Q: What surface does the binder cover on this putative nucleotidyltransferase from Parvibacter caecicola?

Target: MENRTSKNTLINPAAADLRIPLSLLESVVNAITVAVPTDSIYIFGSYARGEERPSSDVDIMVITEDDKERPLRYATKASTSISRLMFNAGFDYDLLTRPREDYLERQRRRTTVDYAIANEGVKIYG

Starting binder: MSEEKEKKIKKELKEIKKMKEELSKLSSEEDVEKKEDEINDKLKKAIDEIVKEPSLFEVAIEVVEELPKNFFKQFLLEAKEKLEEKLEKQ

Folding the sequences together gives this model.
């Protein structure tokens, strides 16, 4: 009832289904969206399937609005923006980036990480 | 394929990891961005080396698995996908 992180935050309601503190996810979304041009953010892998163990990494996919910078550079910037947050909260993580148009194209192929995200991922932003 | 190229990419990836650790010690946004640009350029060059000599991909995987993992996943994904694209164009 005293939660000031109302619907004015950028985070999608589905984030509450994850076994990750909602306040951490809100901070992660805010940091990433400031650091890179962000279309959407997904949590995928074991956390999205509800199969995580305490040692599991939080798998993060950032879909970027554009490809003006190499995905590798966007991934570096996004990861740098959240590394202290995740460390202080005690979560190991992996972060990937993909331009929106590439994500839309690649998610149609069953062998891609994009397919897995489209079918099992939890969209926490966008 | 030479063991010399394998040793080179291993050294390069370990140097990049050290550069990433140095980022946490920088206080200036300008200095951080410059170091990030250097790291990204080196990673891109490593990807290019792997595309030229695909046997280096397995070597890169082994090295990355020995390092803190949250930094290298995008690098491995891009190298894998570029190798796949190269083979599809054959």
């Amino acid at each position: 009832m005293e939660n000031r992180t109302s619907k004015n935050t950028l985070i999608n309601p589905a984030a509450a289904d994850l076994r990750i503190p909602l306040s951490l996810l809100e901070s992660v979304v805010n940091a990433i969206t400031v650091a890179v041009p962000t279309d959407s953010i997904y949590i995928f892998g074991s956390y999205a399937r509800g199969e995580e163990r305490p040692s599991s990494d939080v798998d993060i996919m950032v879909i970027t609005e554009d490809d003006k910078e190499r995905p590798l550079r966007y991934a570096t910037k996004a990861s740098t923006s959240i590394s202290r947050l995740m460390f202080n909260a005690g979560f190991d993580y992996d972060l990937l980036t993909r331009p929106r148009e590439d994500y839309l194209e690649r998610q149609r192929r069953r062998t891609t990480v994009d397919y897995a995200i489209a079918n099992e991922g939890v969209k926490i932003y966008g | 394929m030479s063991e010399e190229k394998e040793k080179k990419i291993k050294k390069e990836l370990k140097e990049i990891k050290k550069m990433k650790e140095e980022l946490s010690k920088l206080s200036s946004e300008e200095d951080v961005e410059k170091k990030e640009d250097e790291i990204n350029d080196k990673l891109k060059k490593a990807i290019d080396e792997i595309v030229k000599e695909p046997s280096l991909f397995e070597v890169a995987i082994e090295v990355v698995e020995e390092l803190p993992k949250n930094f290298f996943k995008q690098f491995l994904l891009e190298a894998k996908e570029k190798l796949e694209e190269k083979l599809e164009k054959q």

A: Mainly a target helix running from Pro71 to Arg84 and the neighbouring strand from Tyr93 to Arg98, with several arginines around the edges. Every structure and binding effect here is computed, not measured. Each step alters the baseline, the best binder so far.

Q: How does the variant with Glu36Thr, Asn70Leu and Glu78Ile stack up against the starting baseline?

A: Behind it, by prediction. Position 36, in the binder's second helix, loses its hydrogen bond to the target's Thr80. Loop residue 70 loosens against target Tyr93, and position 78, in the fourth helix, loses its hydrogen bond to the target's Leu72 backbone. Any of these losses could be responsible.

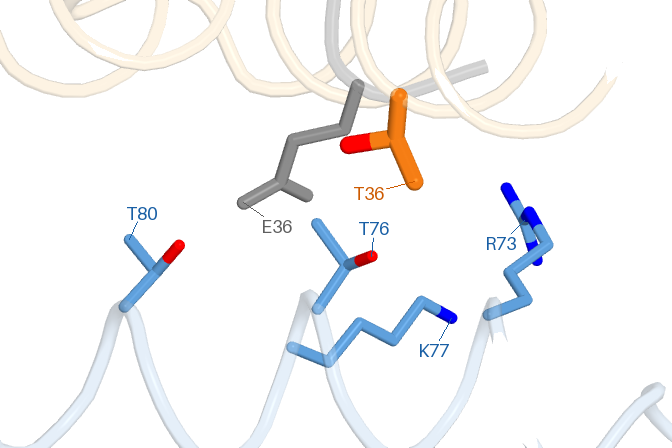
Glu36Thr near target Arg73, Thr76, Lys77 and Thr80, with the old side chain gray, the new one orange and target residues blue. Dashes in these pictures mark polar contacts in a single prediction; a bond that most other predictions lack is treated as absent in the text.

Q: Does Asp37Thr, in the second helix, weaken or strengthen the association?

A: It is predicted to weaken it. A salt bridge to the target's Arg73 becomes a hydrogen bond, and the binder's Glu78 stops resting against target Leu72.

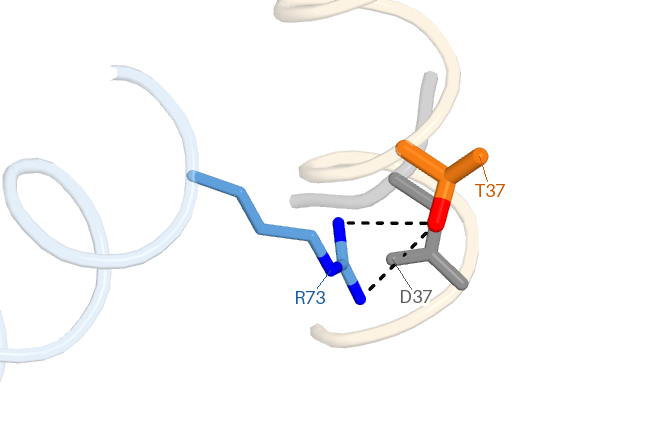
Asp37Thr beside target Arg73.

Q: Would Lys44Leu, further along that helix, disrupt binding?

A: No, it enhances predicted binding and joins the baseline. Lysine lies against the target's Arg70, while leucine also reaches Leu72. Trading a positive charge beside an arginine for hydrophobic contact plausibly outweighs the lost salt bridge between binder Asp41 and target Arg70.

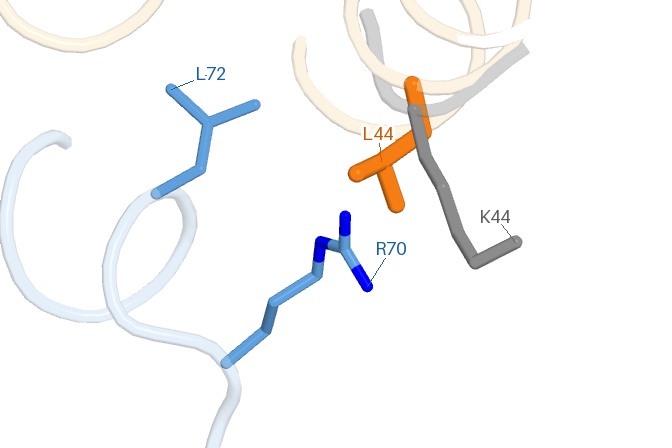
Lys44Leu with target Arg70 and Leu72.

Q: How does Ser24Met, in the first helix, compare?

A: It comes out ahead in the prediction and is kept. Serine only grazes the target's Arg84, whereas methionine settles against Ser83. The longer, flexible side chain probably bridges a gap.

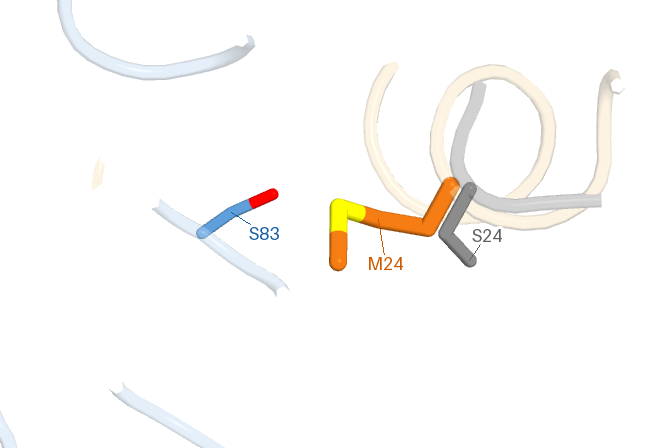
Ser24Met next to target Ser83.

Q: Does Leu23Ile, next door, weaken or strengthen the association?

A: The modelled association weakens. Leucine's faint contact with the target's Thr80 disappears, as do the contacts of binder Met24 with target Ser83 and binder Glu78 with target Leu72. Isoleucine's branching may shift how the helix sits.

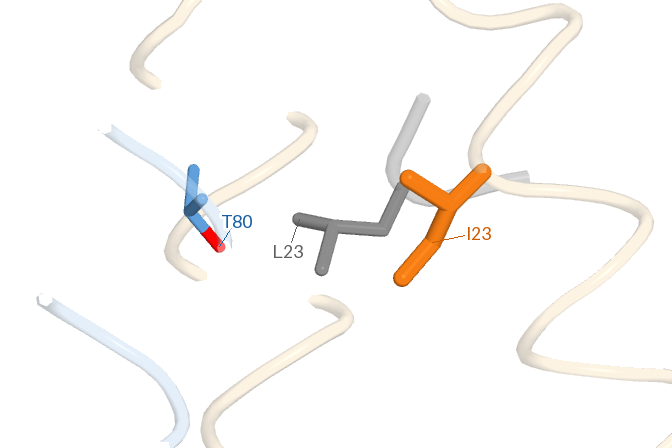
Leu23Ile near target Thr80.

Q: Would Leu44Phe with Lys73Ser and Gln74His disrupt binding?

A: Yes, predicted binding suffers badly. In the baseline, Leu44 meets the target's Leu72. In the fourth helix, Lys73 lies along target Asp94 and Leu96, while Gln74 nestles among Pro71, Leu72, Ala75 and Leu96 and hydrogen-bonds to the Thr97 backbone. The variant cannot be placed reliably, so its contacts offer no explanation.

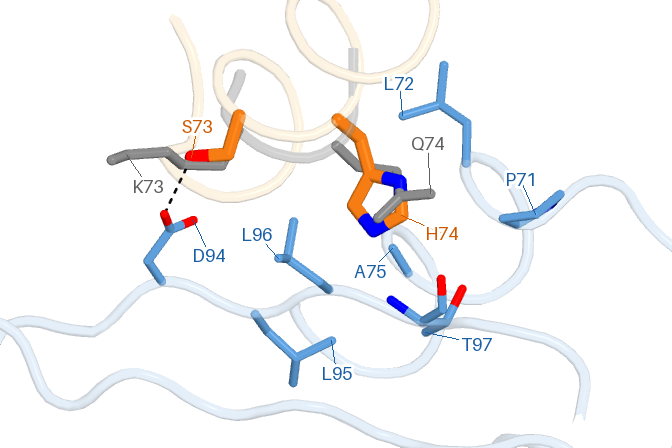
Gln74His and Lys73Ser amid target Pro71, Leu72, Ala75, Asp94 and Leu96.

Q: Where does Asp37Asn stand against the baseline?

A: Roughly level, as computed, and it is not adopted. Asparagine merely brushes the target's Arg73, so the salt bridge seems dispensable. Threonine's poorer result may therefore reflect its branched shape, which suits helices less well.

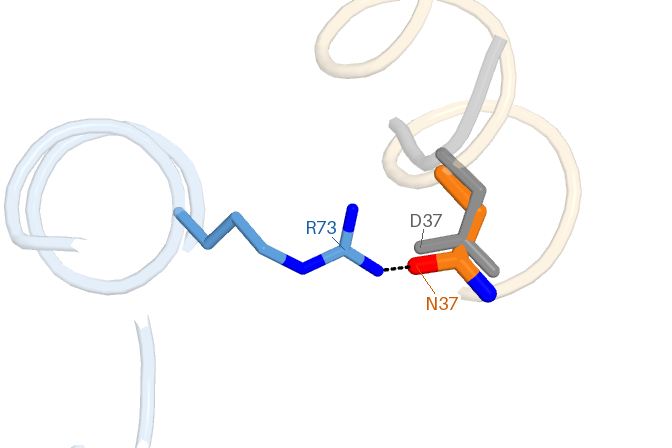
Asp37Asn beside target Arg73.

Q: Does Glu81Asn, in the fourth helix, weaken or strengthen the association?

A: It greatly weakens it in the prediction. Glutamate forms salt bridges with the target's Arg98 and Arg106, while the shorter, neutral asparagine manages only a hydrogen bond to Arg106. Charge and reach both appear useful here.

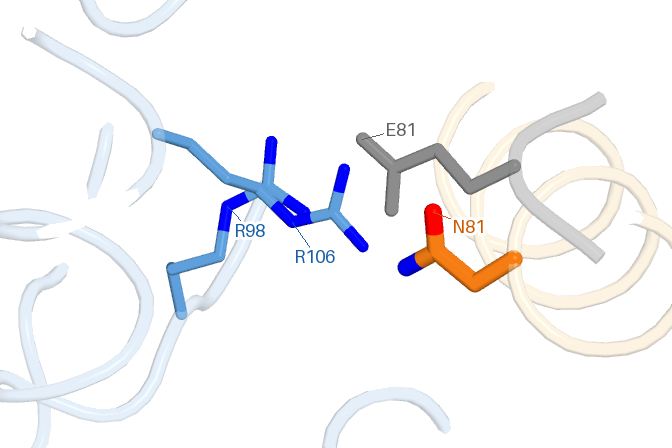
Glu81Asn with target Arg98 and Arg106.

Q: Would Gln74Ile disrupt binding?

A: Yes, severe disruption is predicted. No trustworthy arrangement of the complex emerges. A side chain branched close to the backbone may fit poorly where glutamine threads past the target's Leu72 and Leu96 towards Thr97.

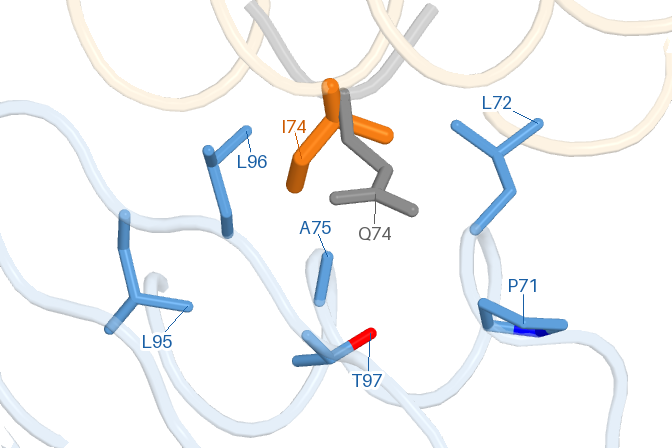
Gln74Ile, overlaid on the earlier design's pose, among target Pro71, Leu72, Ala75, Leu96 and Thr97.

Q: How does Glu88Asp, near the end of the fourth helix, stack up?

A: About even in predicted binding, so the baseline stays. Neither side chain makes lasting contact with the target, which probably explains why shortening it matters little.

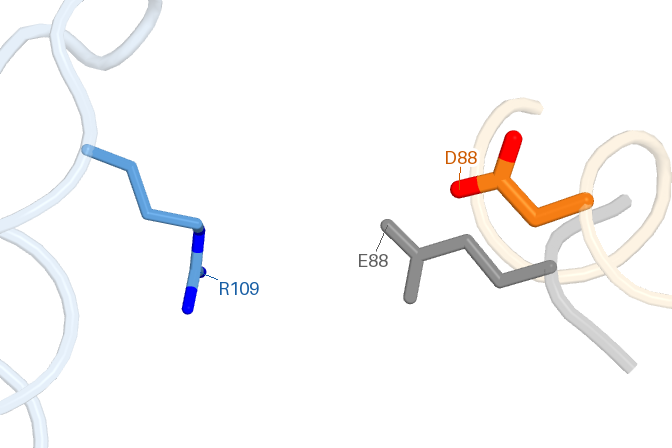
Glu88Asp with target Arg109.

Q: Do Asn40Arg, Lys73Thr and Leu77Phe together weaken or strengthen the association?

A: They are predicted to weaken it sharply. Asn40, in the second helix, normally hydrogen-bonds to the target's Thr76. Lys73 and Leu77 of the fourth helix cover target Leu96, with Leu77 also meeting Val113. Larger residues at 40 and 77 might crowd the interface, but the variant's placement is too uncertain to tell.

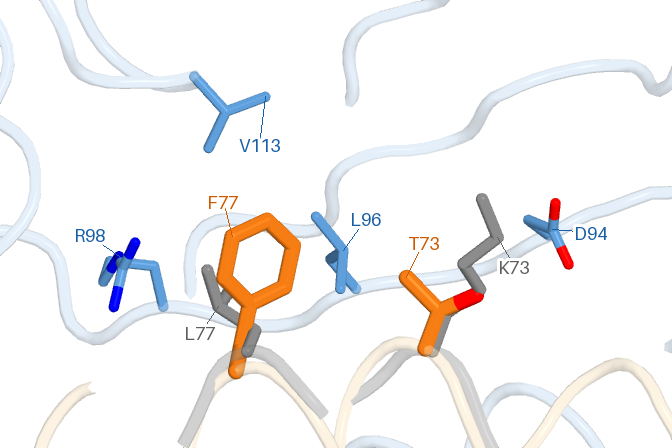
Lys73Thr and Leu77Phe near target Asp94, Leu96, Arg98 and Val113.

Q: Would Val32Phe, Leu43Ile and Glu78Asp disrupt binding?

A: Yes, heavily, according to the prediction. In the baseline's second helix, Val32 skims the target's Thr80 and Leu43 touches Leu72, whose backbone hydrogen-bonds to binder Glu78. The variant has no dependable bound structure, and no single replacement can be blamed.

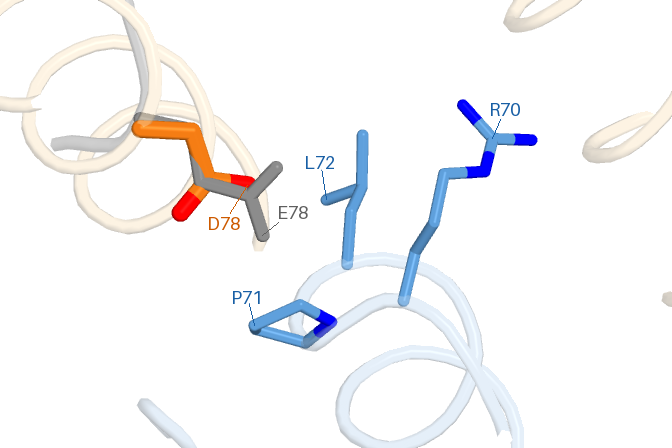
Glu78Asp near target Arg70, Pro71 and Leu72.

Q: How does the combination of Glu36Gly, Gln74Glu and Glu78Asp compare?

A: It falls far behind in predicted binding. Glu74 gains a salt bridge to the target's Arg98, and Asp78 one to Arg70. However, the original residues' hydrogen bonds to target Thr80, Thr97 and Leu72 go, and binder Glu81 lets go of target Arg106. The new charge pairs apparently cannot compensate.

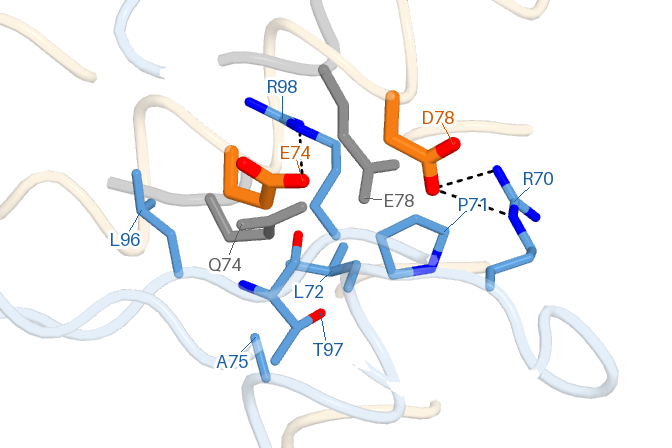
Gln74Glu and Glu78Asp with target Arg70, Leu72, Leu96, Thr97 and Arg98.

Q: Does Asp41Asn with Phe75Tyr weaken or strengthen the association?

A: The computed association is much weaker. In this baseline, Asp41 of the second helix pairs with the target's Arg73, and Phe75 of the fourth lightly touches Leu72. Either the lost charge or the added hydroxyl could matter, and with no reliable placement the cause stays open.

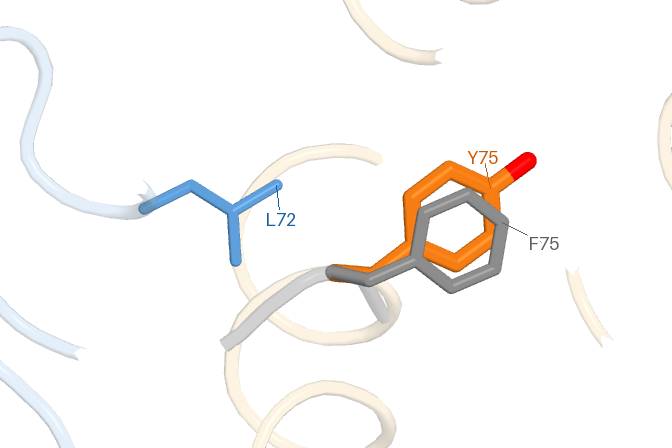
Phe75Tyr near target Leu72.

Q: Would Gln74Trp disrupt binding?

A: Yes, predicted binding drops steeply, with no convincing fit to the target. The rigid indole ring is probably too large for the recess between the target's helix and strand.

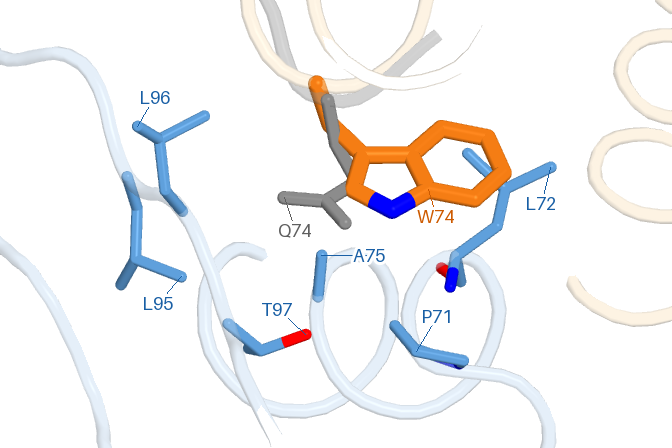
Gln74Trp, overlaid on the earlier design's pose, among target Pro71, Leu72, Ala75, Leu96 and Thr97.

Q: How does Leu23Ile with Lys73Gly stack up?

A: Ahead in the prediction, and both are carried forward. Ile23 still hardly reaches the target's Thr80. Gly73 gives up side-chain contact with target Asp94 and Leu96, but its backbone hydrogen-bonds to Asp94. Since Leu23Ile alone does worse on the same baseline, the gain points to glycine, which may let the helix approach the strand more closely.

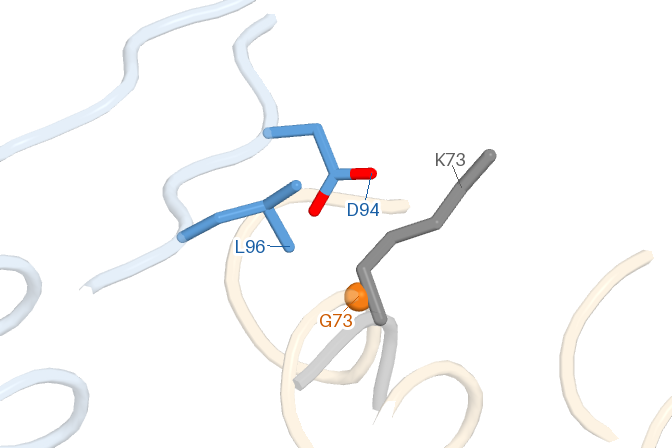
Lys73Gly beside target Asp94 and Leu96.

Q: Do Lys20Arg and Leu77Ala weaken or strengthen the association?

A: Together they are expected to weaken it. Arg20, in the first helix, preserves lysine's hydrogen bond to the target's Ser79. Ala77 loses target Val113 and scarcely reaches Leu96. That missing hydrophobic contact is a plausible cause, though the replacement is not tried alone.

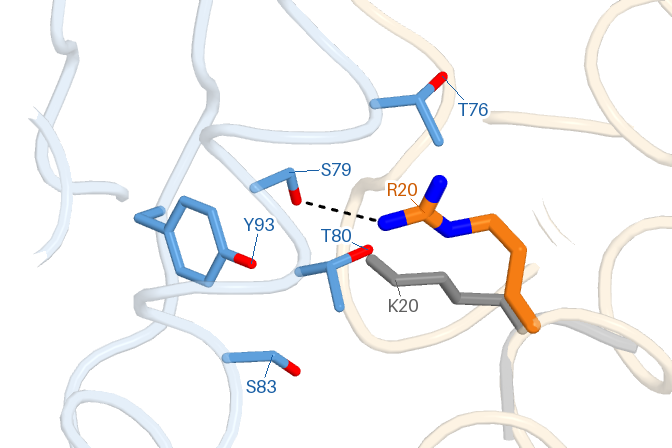
Lys20Arg near target Thr76, Ser79, Thr80, Ser83 and Tyr93.

Q: Would Lys17Ser, Glu21Lys and Asn70Gly disrupt binding?

A: No, they improve predicted binding, and all enter the baseline. Positions 17 and 21, in the first helix, stay clear of the target. Where Asn70 leans on the target's Tyr93, Gly70 forms backbone-to-backbone hydrogen bonds with Tyr93 and Leu95, and binder Ile23 now rests on target Thr80. Glycine's flexibility may let the loop pair with the strand, but its share of the gain is not isolated.

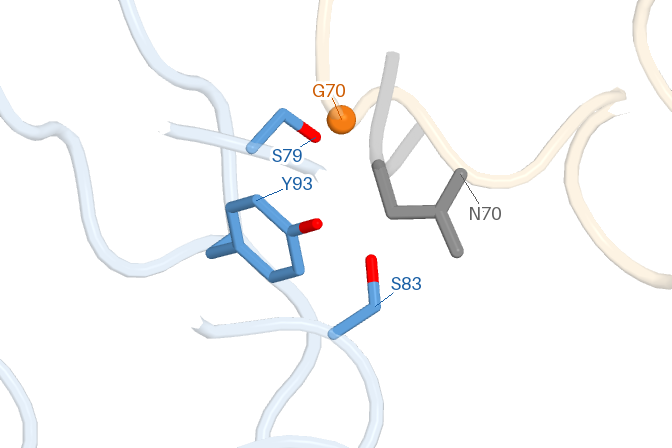
Asn70Gly near target Ser79, Ser83 and Tyr93.

Q: Where does Gln74Ala stand against the baseline?

A: Roughly level in the prediction, so glutamine stays. Alanine touches the target's Leu96 but gives up Pro71, Leu72, Ala75 and the hydrogen bond to Thr97. Those contacts seem optional in this baseline, suggesting that isoleucine and tryptophan do badly because of their shape or bulk.

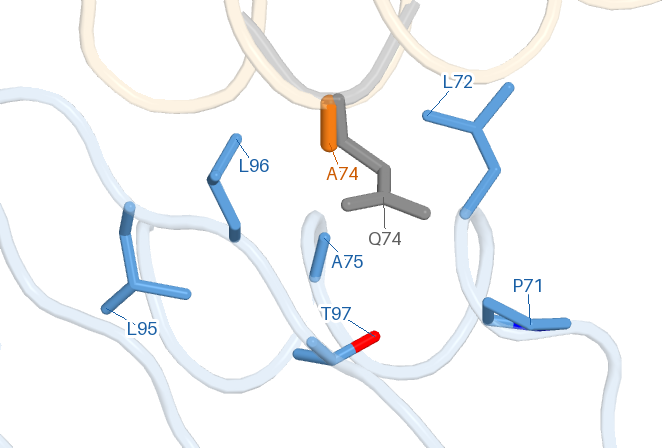
Gln74Ala among target Pro71, Leu72, Ala75, Leu96 and Thr97.

Q: Which design is best overall?

A: The one carrying Lys17Ser, Glu21Lys, Leu23Ile, Ser24Met, Lys44Leu, Asn70Gly and Lys73Gly. It is predicted to bind far better than the starting design, with a confidently modelled interface.

Final binder: MSEEKEKKIKKELKEISKMKKEIMKLSSEEDVEKKEDEINDKLLKAIDEIVKEPSLFEVAIEVVEELPKGFFGQFLLEAKEKLEEKLEKQ

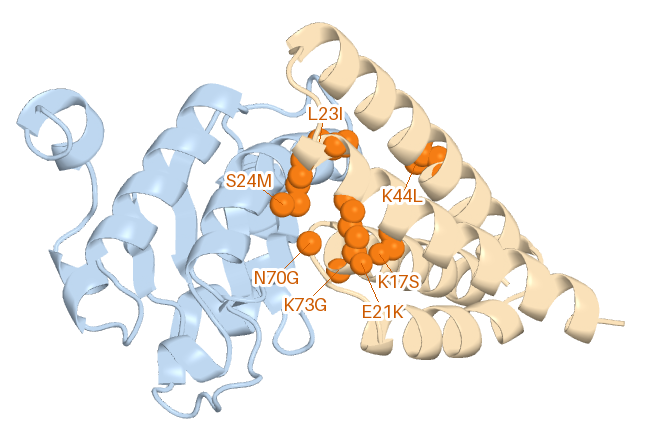
The whole final complex, with the target pale blue, the binder pale orange and side chains that differ from the start as orange spheres.

Q: What does this target want from a binder?

A: The predictions favor hydrophobic cover on the target's Leu72, from binder Leu43 and Leu44, and on its Leu96 and Val113, from binder Leu77. They favor methionine at binder position 24 against target Ser83, and glutamate at 81 between target Arg98 and Arg106. Along the target strand, the best design uses glycines at 70 and 73 to make backbone hydrogen bonds. It also keeps the hydrogen bonds from binder Glu36, Asn40 and Glu78 to the target helix, although these residues are only ever replaced in combinations.

Binder position 74 accepts glutamine or alanine, and 37 accepts aspartate or asparagine. The predictions argue against isoleucine or tryptophan at 74, threonine at 37 and a short, neutral residue at 81, and against assuming that extra salt bridges make up for a poorer fit.